# Substitutions in a nanobody against a Pontibacter BON domain-containing protein

The surface this nanobody covered on its target, a BON domain-containing protein from Pontibacter, was a short helix, the loop after it and the neighbouring strands. It mixed exposed hydrophobic side chains with polar groups and accessible backbone.

Target: MGKRQIRIYRNQLADHLPDLLQQLTVQVVLRNRVVVQGVLQHVSVQELELLDGRRHKHTIPVPEVEEVIYDIEAPY

Starting nanobody: QVQLVETGGGLVQAGGSLRLSCVASGGSYSPYFVGWFRQAPGKERDFVAGIQIKYGDTYYQDSVKGRFTISRDNAKNTVYLQMNSLKPEDTAVYYCKANAVDDYGDELGAKVWGRGTLVTVSS

Structure prediction before any mutation:
């Protein structure tokens, strides 16, 4: 059993806020193709707040997001 | 080494109320999300309610909306789950979980689970 990758597109974010907050690490793909990876410390219909691996804080407006990606853990 | 301890479980008749508490103890505790989950016998652990610590936003599973309320007392490092209008289907072990930032460790974040508290709702 491996990990499953889940993709939540911008127009689906509002319906999946609790699921996103339950994840530890996510990847946020921006509309300009930039990817920010880190812990999702806050999510709302207006913006996302991430702490990246170098502990820099990112505040990303939802209109700038293309998708959010995370893995679901499974046994091995 | 942070530990979460749930209290407030017990036996209650349908239509009754209980308040669960989740208290953090030991070590540094810096959560950004705290949730309540429940596991009925033979079932997977399911999300019940959650709170984003910084701004106080709350989230509920549809089956508990209007009956359960999650809240936090920041001064006591405690998160509560007020459960009203309880039904036999709410019978489960209730766990609290925190997602927290590891301030200076190699890992960016961590998940912390409590040991659970049993809630039994009888008709």
């Amino acid at each position: 059993m491996g990990k499953r990758q889940i993709r939540i597109y911008r127009n689906q974010l509002a319906d999946h806020l609790p699921d996103l907050l339950q994840q530890l690490t996510v990847q946020v793909v921006l509309r300009n193709r930039v990817v920010v990876q880190g812990v999702l410390q806050h999510v709302s219909v207006q913006e996302l707040e991430l702490l990246d691996g170098r502990r820099h804080k990112h505040t990303i407006p939802v209109p700038e997001v293309e998708e959010v990606i995370y893995d679901i853990e499974a046994p091995y | 080494q942070v530990q979460l301890v749930e209290t407030g479980g017990g036996l209650v008749q349908a239509g009754g109320s209980l308040r669960l508490s989740c208290v953090a103890s030991g070590g540094s505790y810096s959560p950004y999300f705290v949730g309540w989950f429940r596991q009925a016998p033979g079932k997977e652990r399911d999300f019940v309610a959650g709170i984003q610590i910084k701004y106080g936003d709350t989230y509920y599973q549809d089956s508990v909306k209007g009956r359960f309320t999650i809240s936090r007392d920041n001064a006591k490092n405690t998160v509560y789950l007020q459960m009203n209008s309880l039904k036999p289907e709410d019978t489960a072990v209730y766990y609290c979980k925190a997602n927290a930032v590891d301030d200076y460790g190699d890992e960016l974040g961590a998940k912390v689970w409590g040991r659970g508290t049993l809630v039994t709702v009888s008709s």

Every structure and binding outcome here was computed, with none measured experimentally. Numbering runs sequentially along each chain rather than following an antibody scheme. Substitutions are always in the binder, and each step was compared with the baseline, the best design up to that point.

## Step 1: F33L+Y55Q+G105W

In CDR1, F33 rested on target L21. In CDR2, Y55 lay against target H42 and hydrogen-bonded to E49, while G105 in CDR3 grazed target R55. Predicted affinity decreased sharply. No reliable binding pose emerged, so the contacts could not identify a culprit.

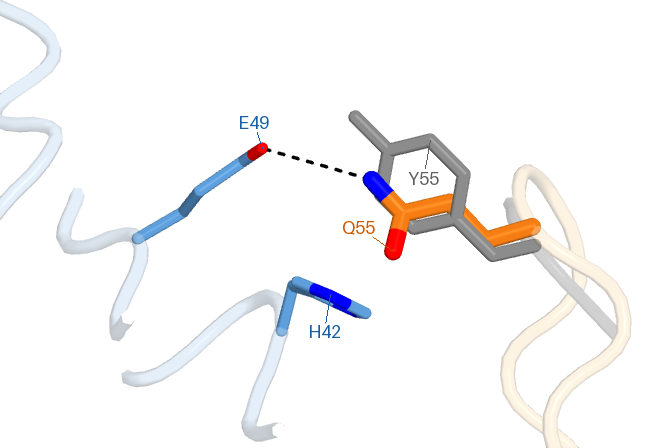
Y55Q near target H42 and E49, with the old side chain gray, the new one orange and target residues blue. In every panel, a dashed line is a polar contact in that particular model; the text goes by what most predictions agree on, which may be fewer bonds.

## Step 2: F33M

This time only the ring touching target L21 was replaced. Predicted affinity decreased, and the pose was again uncertain. Methionine is hydrophobic but flexible, and may have supported the helix contact less firmly.

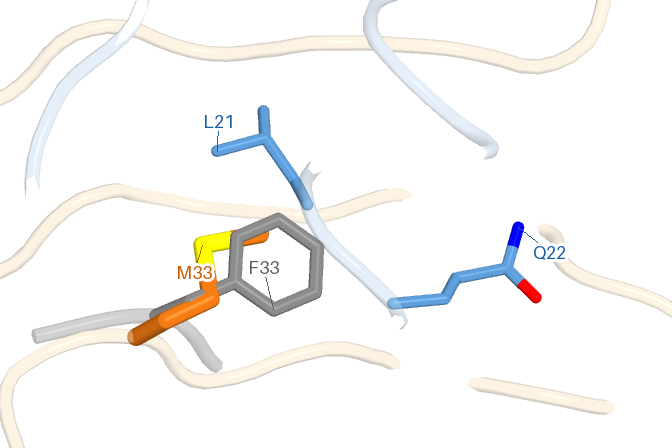
F33M beside target L21 and Q22.

## Step 3: Y32L+Y55I

Y32 in CDR1 covered target V39, L40 and Q41, and Y55 contacted H42 and E49. Replacing both tyrosines increased predicted affinity, making this the new baseline.

L32 kept only target Q41 and I55 only H42, while binder N99 gained a hydrogen bond to the backbone of target Q22. Smaller side chains perhaps let the binder settle against the helix, though neither substitution could be credited alone.

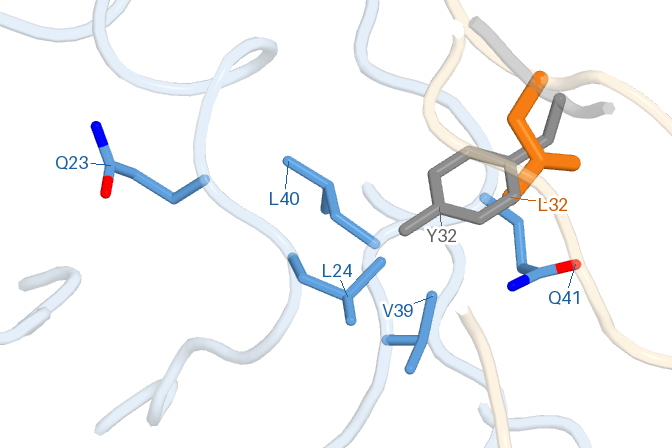
Y32L with target Q23, L24, V39, L40 and Q41.

## Step 4: G109P+K111N

In CDR3, G109 brushed target L24 and V39, and K111 leaned on Q23 and L24. The pair decreased predicted affinity and was dropped.

P109 met target V39 and N111 retained L24, but binder K97 lost its hydrogen bond to the Q22 backbone, and N99 lost those to Q22 and Q23. These losses may have outweighed the added packing.

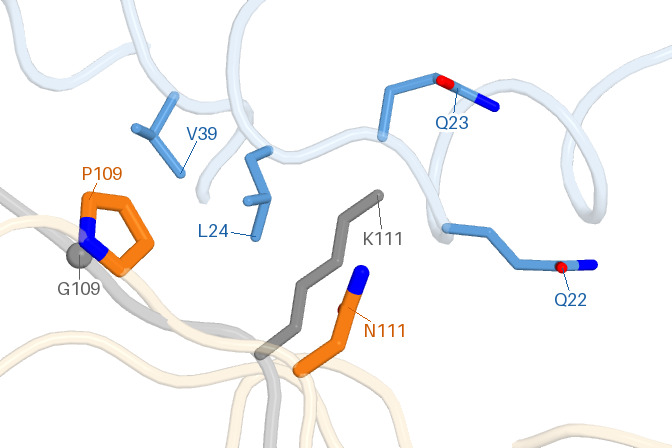
G109P+K111N near target Q22, Q23, L24 and V39.

## Step 5: D102S+D106P+E107P

Of these acidic CDR3 residues, D102 hydrogen-bonded through its backbone to target R55, E107 skimmed R55, and D106 had no lasting contact. Predicted affinity increased, and all three substitutions joined the baseline.

S102 preserved the backbone bond, while neither proline touched the target consistently. The contacts offered no clear explanation, although prolines may have stiffened the loop in a useful shape.

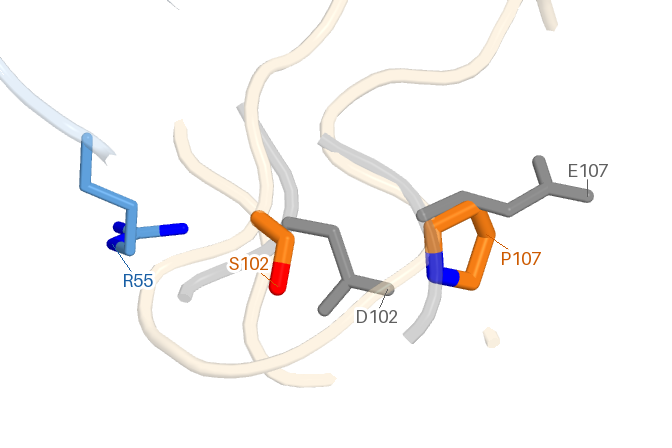
D102S+E107P near target R55.

## Step 6: F33L+I55N+Y59F

F33 now sat against target L21 and Q22, I55 against H42, and Y59 in CDR2 across L17, P18 and L21. A large decrease in predicted affinity followed.

L33 lost target Q22 and F59 lost L17, while N55 added a hydrogen bond to H42. Thinner coverage of the helix was a plausible cause, but the effects could not be separated.

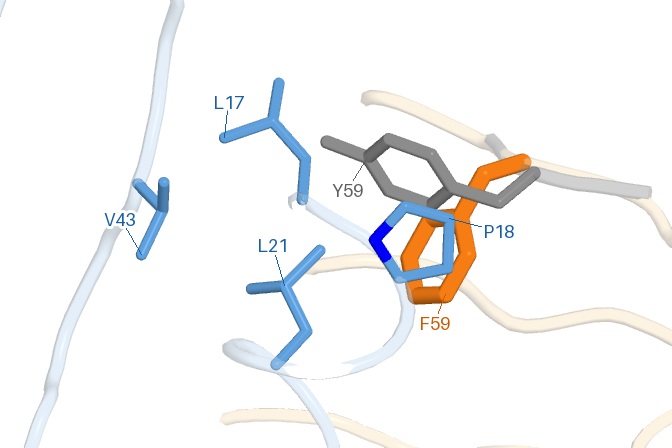
Y59F with target L17, P18, L21 and V43.

## Step 7: K111N

K111, lying against target Q23 and L24, was changed alone. Predicted affinity stayed about level, and the baseline kept lysine.

N111 still reached target L24, so the positive charge seemed dispensable. This pointed toward G109P as the problem in step 4, although the baseline had since changed.

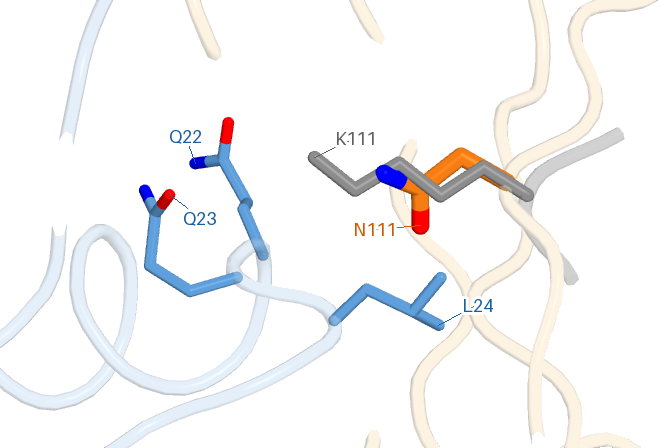
K111N beside target Q22, Q23 and L24.

## Step 8: I55Y+D103L

I55 touched target H42, and the backbone of D103 in CDR3 hydrogen-bonded to target R55. With both replaced, predicted affinity decreased.

Y55 recovered its bond to target E49, but L103 only grazed R55. Binder Y59 also lost target L17 and P18, and framework F37 lost Q22, suggesting that the binder had shifted away from the helix.

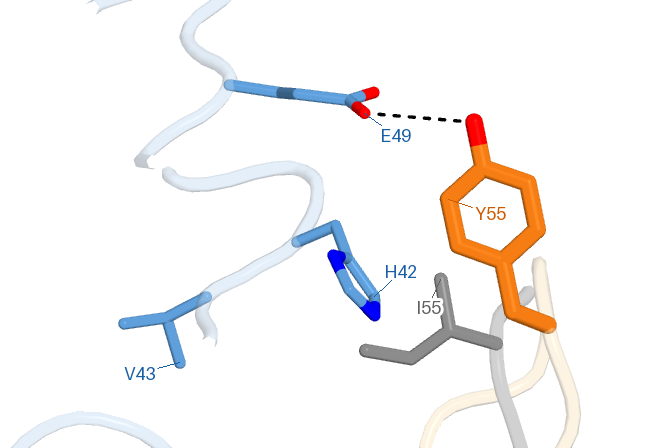
I55Y with target H42, V43 and E49.

## Step 9: F33I

The ring contacting target L21 and Q22 gave way to a branched side chain. Predicted affinity was essentially unchanged, so F33 stayed.

I33 held target L21 without Q22. Aromaticity was apparently optional here, and isoleucine's restricted hydrophobic shape may have been enough.

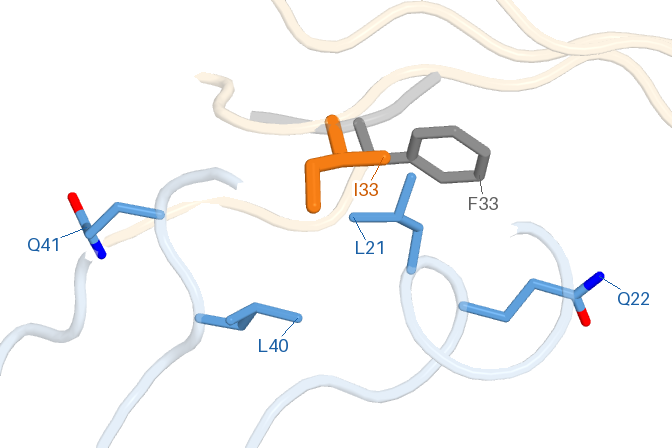
F33I among target L21, Q22, L40 and Q41.

## Step 10: F33M+Y59F

Both original rings faced the target helix, F33 at L21 and Q22, and Y59 at L17, P18 and L21. Predicted affinity decreased steeply.

M33 traded target Q22 for L40, while F59 kept the same partners. Methionine had already fared poorly alone, but the missing tyrosine hydroxyl, which had bonded to the target V43 backbone in the starting design, may also have mattered.

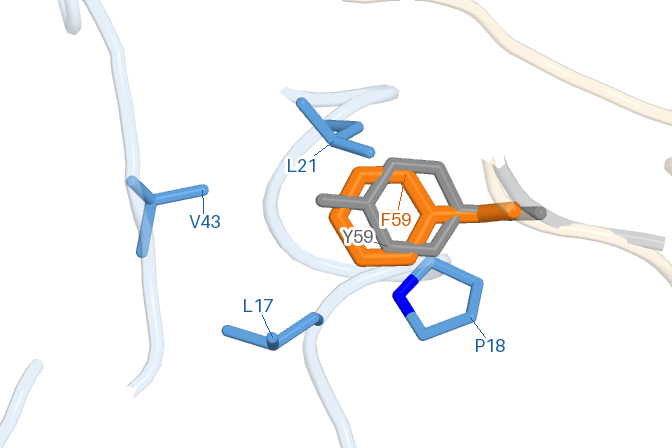
Y59F alongside target L17, P18, L21 and V43.

## Step 11: N99Q

N99 in CDR3 hydrogen-bonded to the backbone of target L21, Q22 and Q23, and touched L24. Adding one methylene brought a large decrease in predicted affinity.

Q99 retained only the bond to target Q23, and binder L108 lost target V39, L51 and R55. The amide was probably pushed out of register with the helix end, disturbing the rest of CDR3.

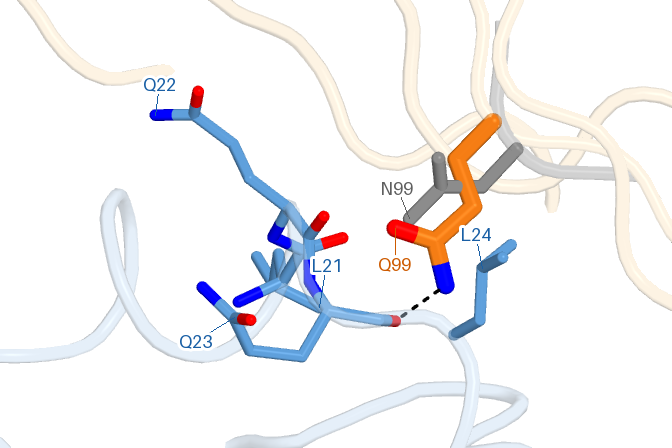
N99Q with target L21, Q22, Q23 and L24.

## Step 12: N99R

The same asparagine, bonded to the backbone from target L21 to Q23, became arginine. Predicted affinity increased, and R99 entered the baseline.

R99 hydrogen-bonded to the backbone of target L21, Q23 and L40, and lay along L21 through L24. Helix ends like this expose carbonyls, which suit a positively charged donor. Unlike glutamine, arginine apparently had the reach and donor groups to bridge helix and strand.

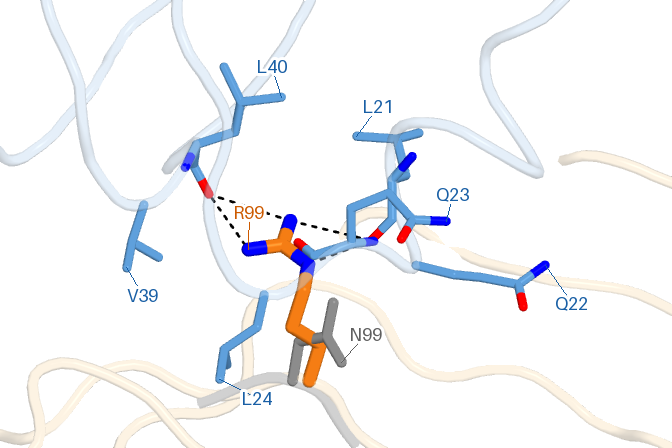
N99R among target L21, Q22, Q23, L24, V39 and L40.

## Step 13: G105D

G105 made only glancing contact with target R55. Aspartate there decreased predicted affinity.

D105 formed a salt bridge with R55, but binder L108 came away from target V39 and L51. An exposed ion pair was probably poor compensation for hydrophobic packing, and the loop may have needed glycine's flexibility.

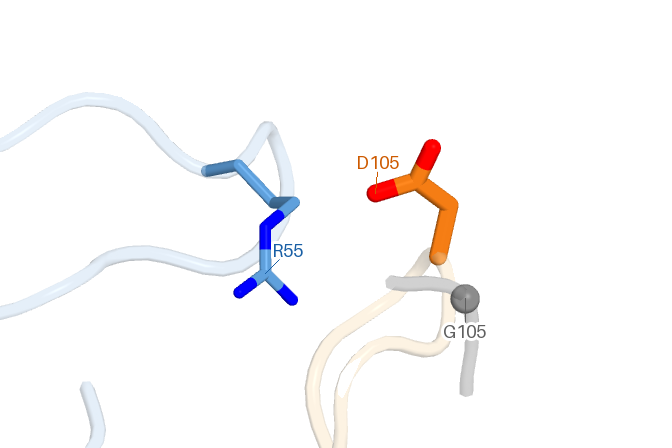
G105D next to target R55.

## Step 14: L32N+R99N+D103Y

L32 touched target Q41, R99 spanned the helix end and L40, and the D103 backbone bonded to target R55. Together the substitutions decreased predicted affinity greatly.

N99 no longer reached target L40, although N32 bonded to that backbone, and Y103 lost the R55 bond. Given step 12, removing arginine likely explained part of the decline.

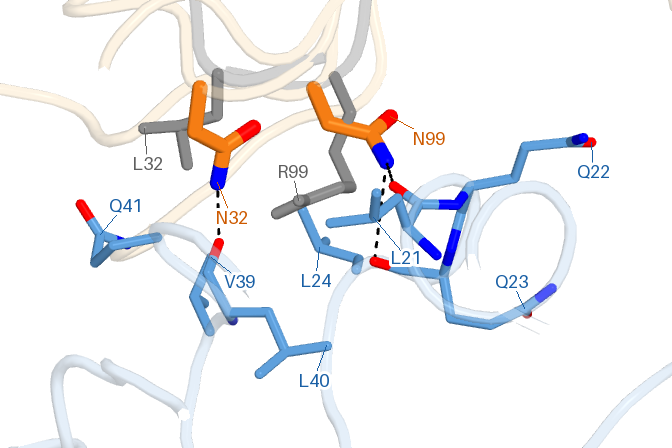
L32N+R99N with target L21, Q22, Q23, L24, V39, L40 and Q41.

## Step 15: F33Y+S102T+G109L

F33 contacted target L21 and Q22, the S102 backbone bonded to R55, and G109 lightly touched L24 and V39. The result was a large decrease in predicted affinity.

Y33 and T102 kept those contacts, and L109 pressed against target L24 and V39. However, binder R99 lost packing with target L21 and L24, and L108 lost V39. Crowding by L109 was one possibility, though it was never tested alone.

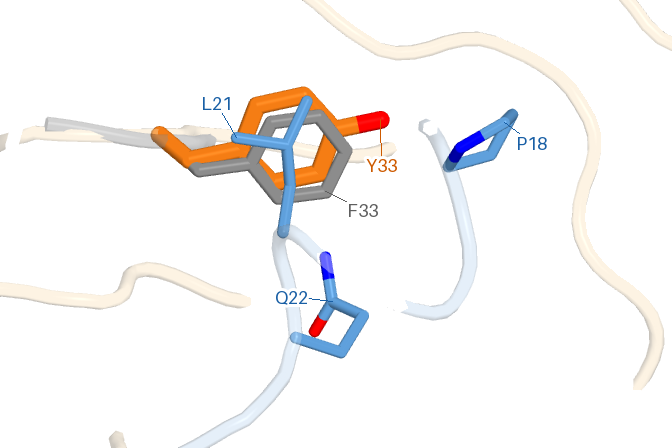
F33Y near target P18, L21 and Q22.

## Step 16: F33R

Arginine replaced the ring resting on target L21 and Q22. Predicted affinity decreased drastically, and no dependable pose remained. A flexible, charged side chain was probably a poor partner for that leucine, especially with binder R99 nearby.

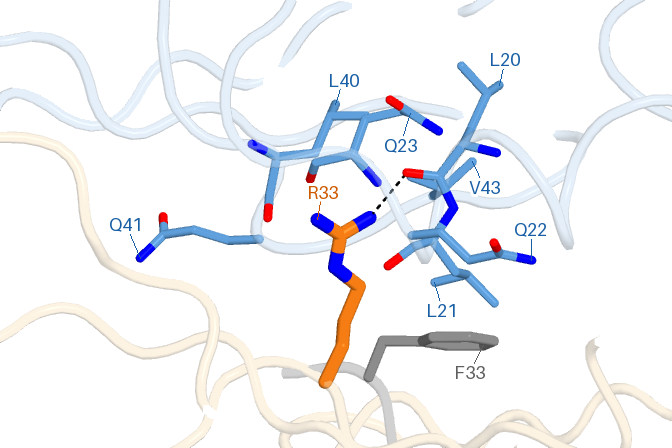
F33R with target L20, L21, Q22, Q23, L40, Q41 and V43.

## The best design

The design from step 12 finished best, carrying Y32L+Y55I+N99R+D102S+D106P+E107P. Its predicted affinity was far higher than at the start, and its interface was modelled with confidence.

Final nanobody: QVQLVETGGGLVQAGGSLRLSCVASGGSYSPLFVGWFRQAPGKERDFVAGIQIKIGDTYYQDSVKGRFTISRDNAKNTVYLQMNSLKPEDTAVYYCKARAVSDYGPPLGAKVWGRGTLVTVSS

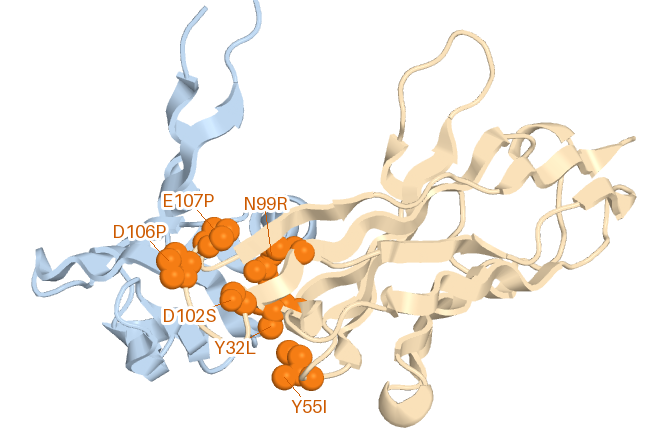
The final complex, with the target pale blue, the binder pale orange and side chains that differ from the start as orange spheres.

## What this target wants from a binder

The predictions favored hydrophobic cover over the target helix at L17, P18 and L21, supplied by binder F33, F47 and Y59. Position 33 tolerated isoleucine but not methionine or arginine. At binder 99, arginine was preferred, linking the backbone of target L21 and Q23 to L40.

On the strands, the favored design placed aliphatic L32 and I55 against target Q41 and H42, V101 against V39, and L108 against V39 and L51. Binder K54 paired with target E49, while the backbone at 102 and 103 held target R55, with prolines accommodated at 106 and 107.

The predictions argued against glutamine at 99 and aspartate at 105. Less certainly, since they were tested only in combinations, they also disfavored replacing Y59, D103 or G109. New contacts generally did not pay when they came at the expense of the helix contacts or the packing of L108.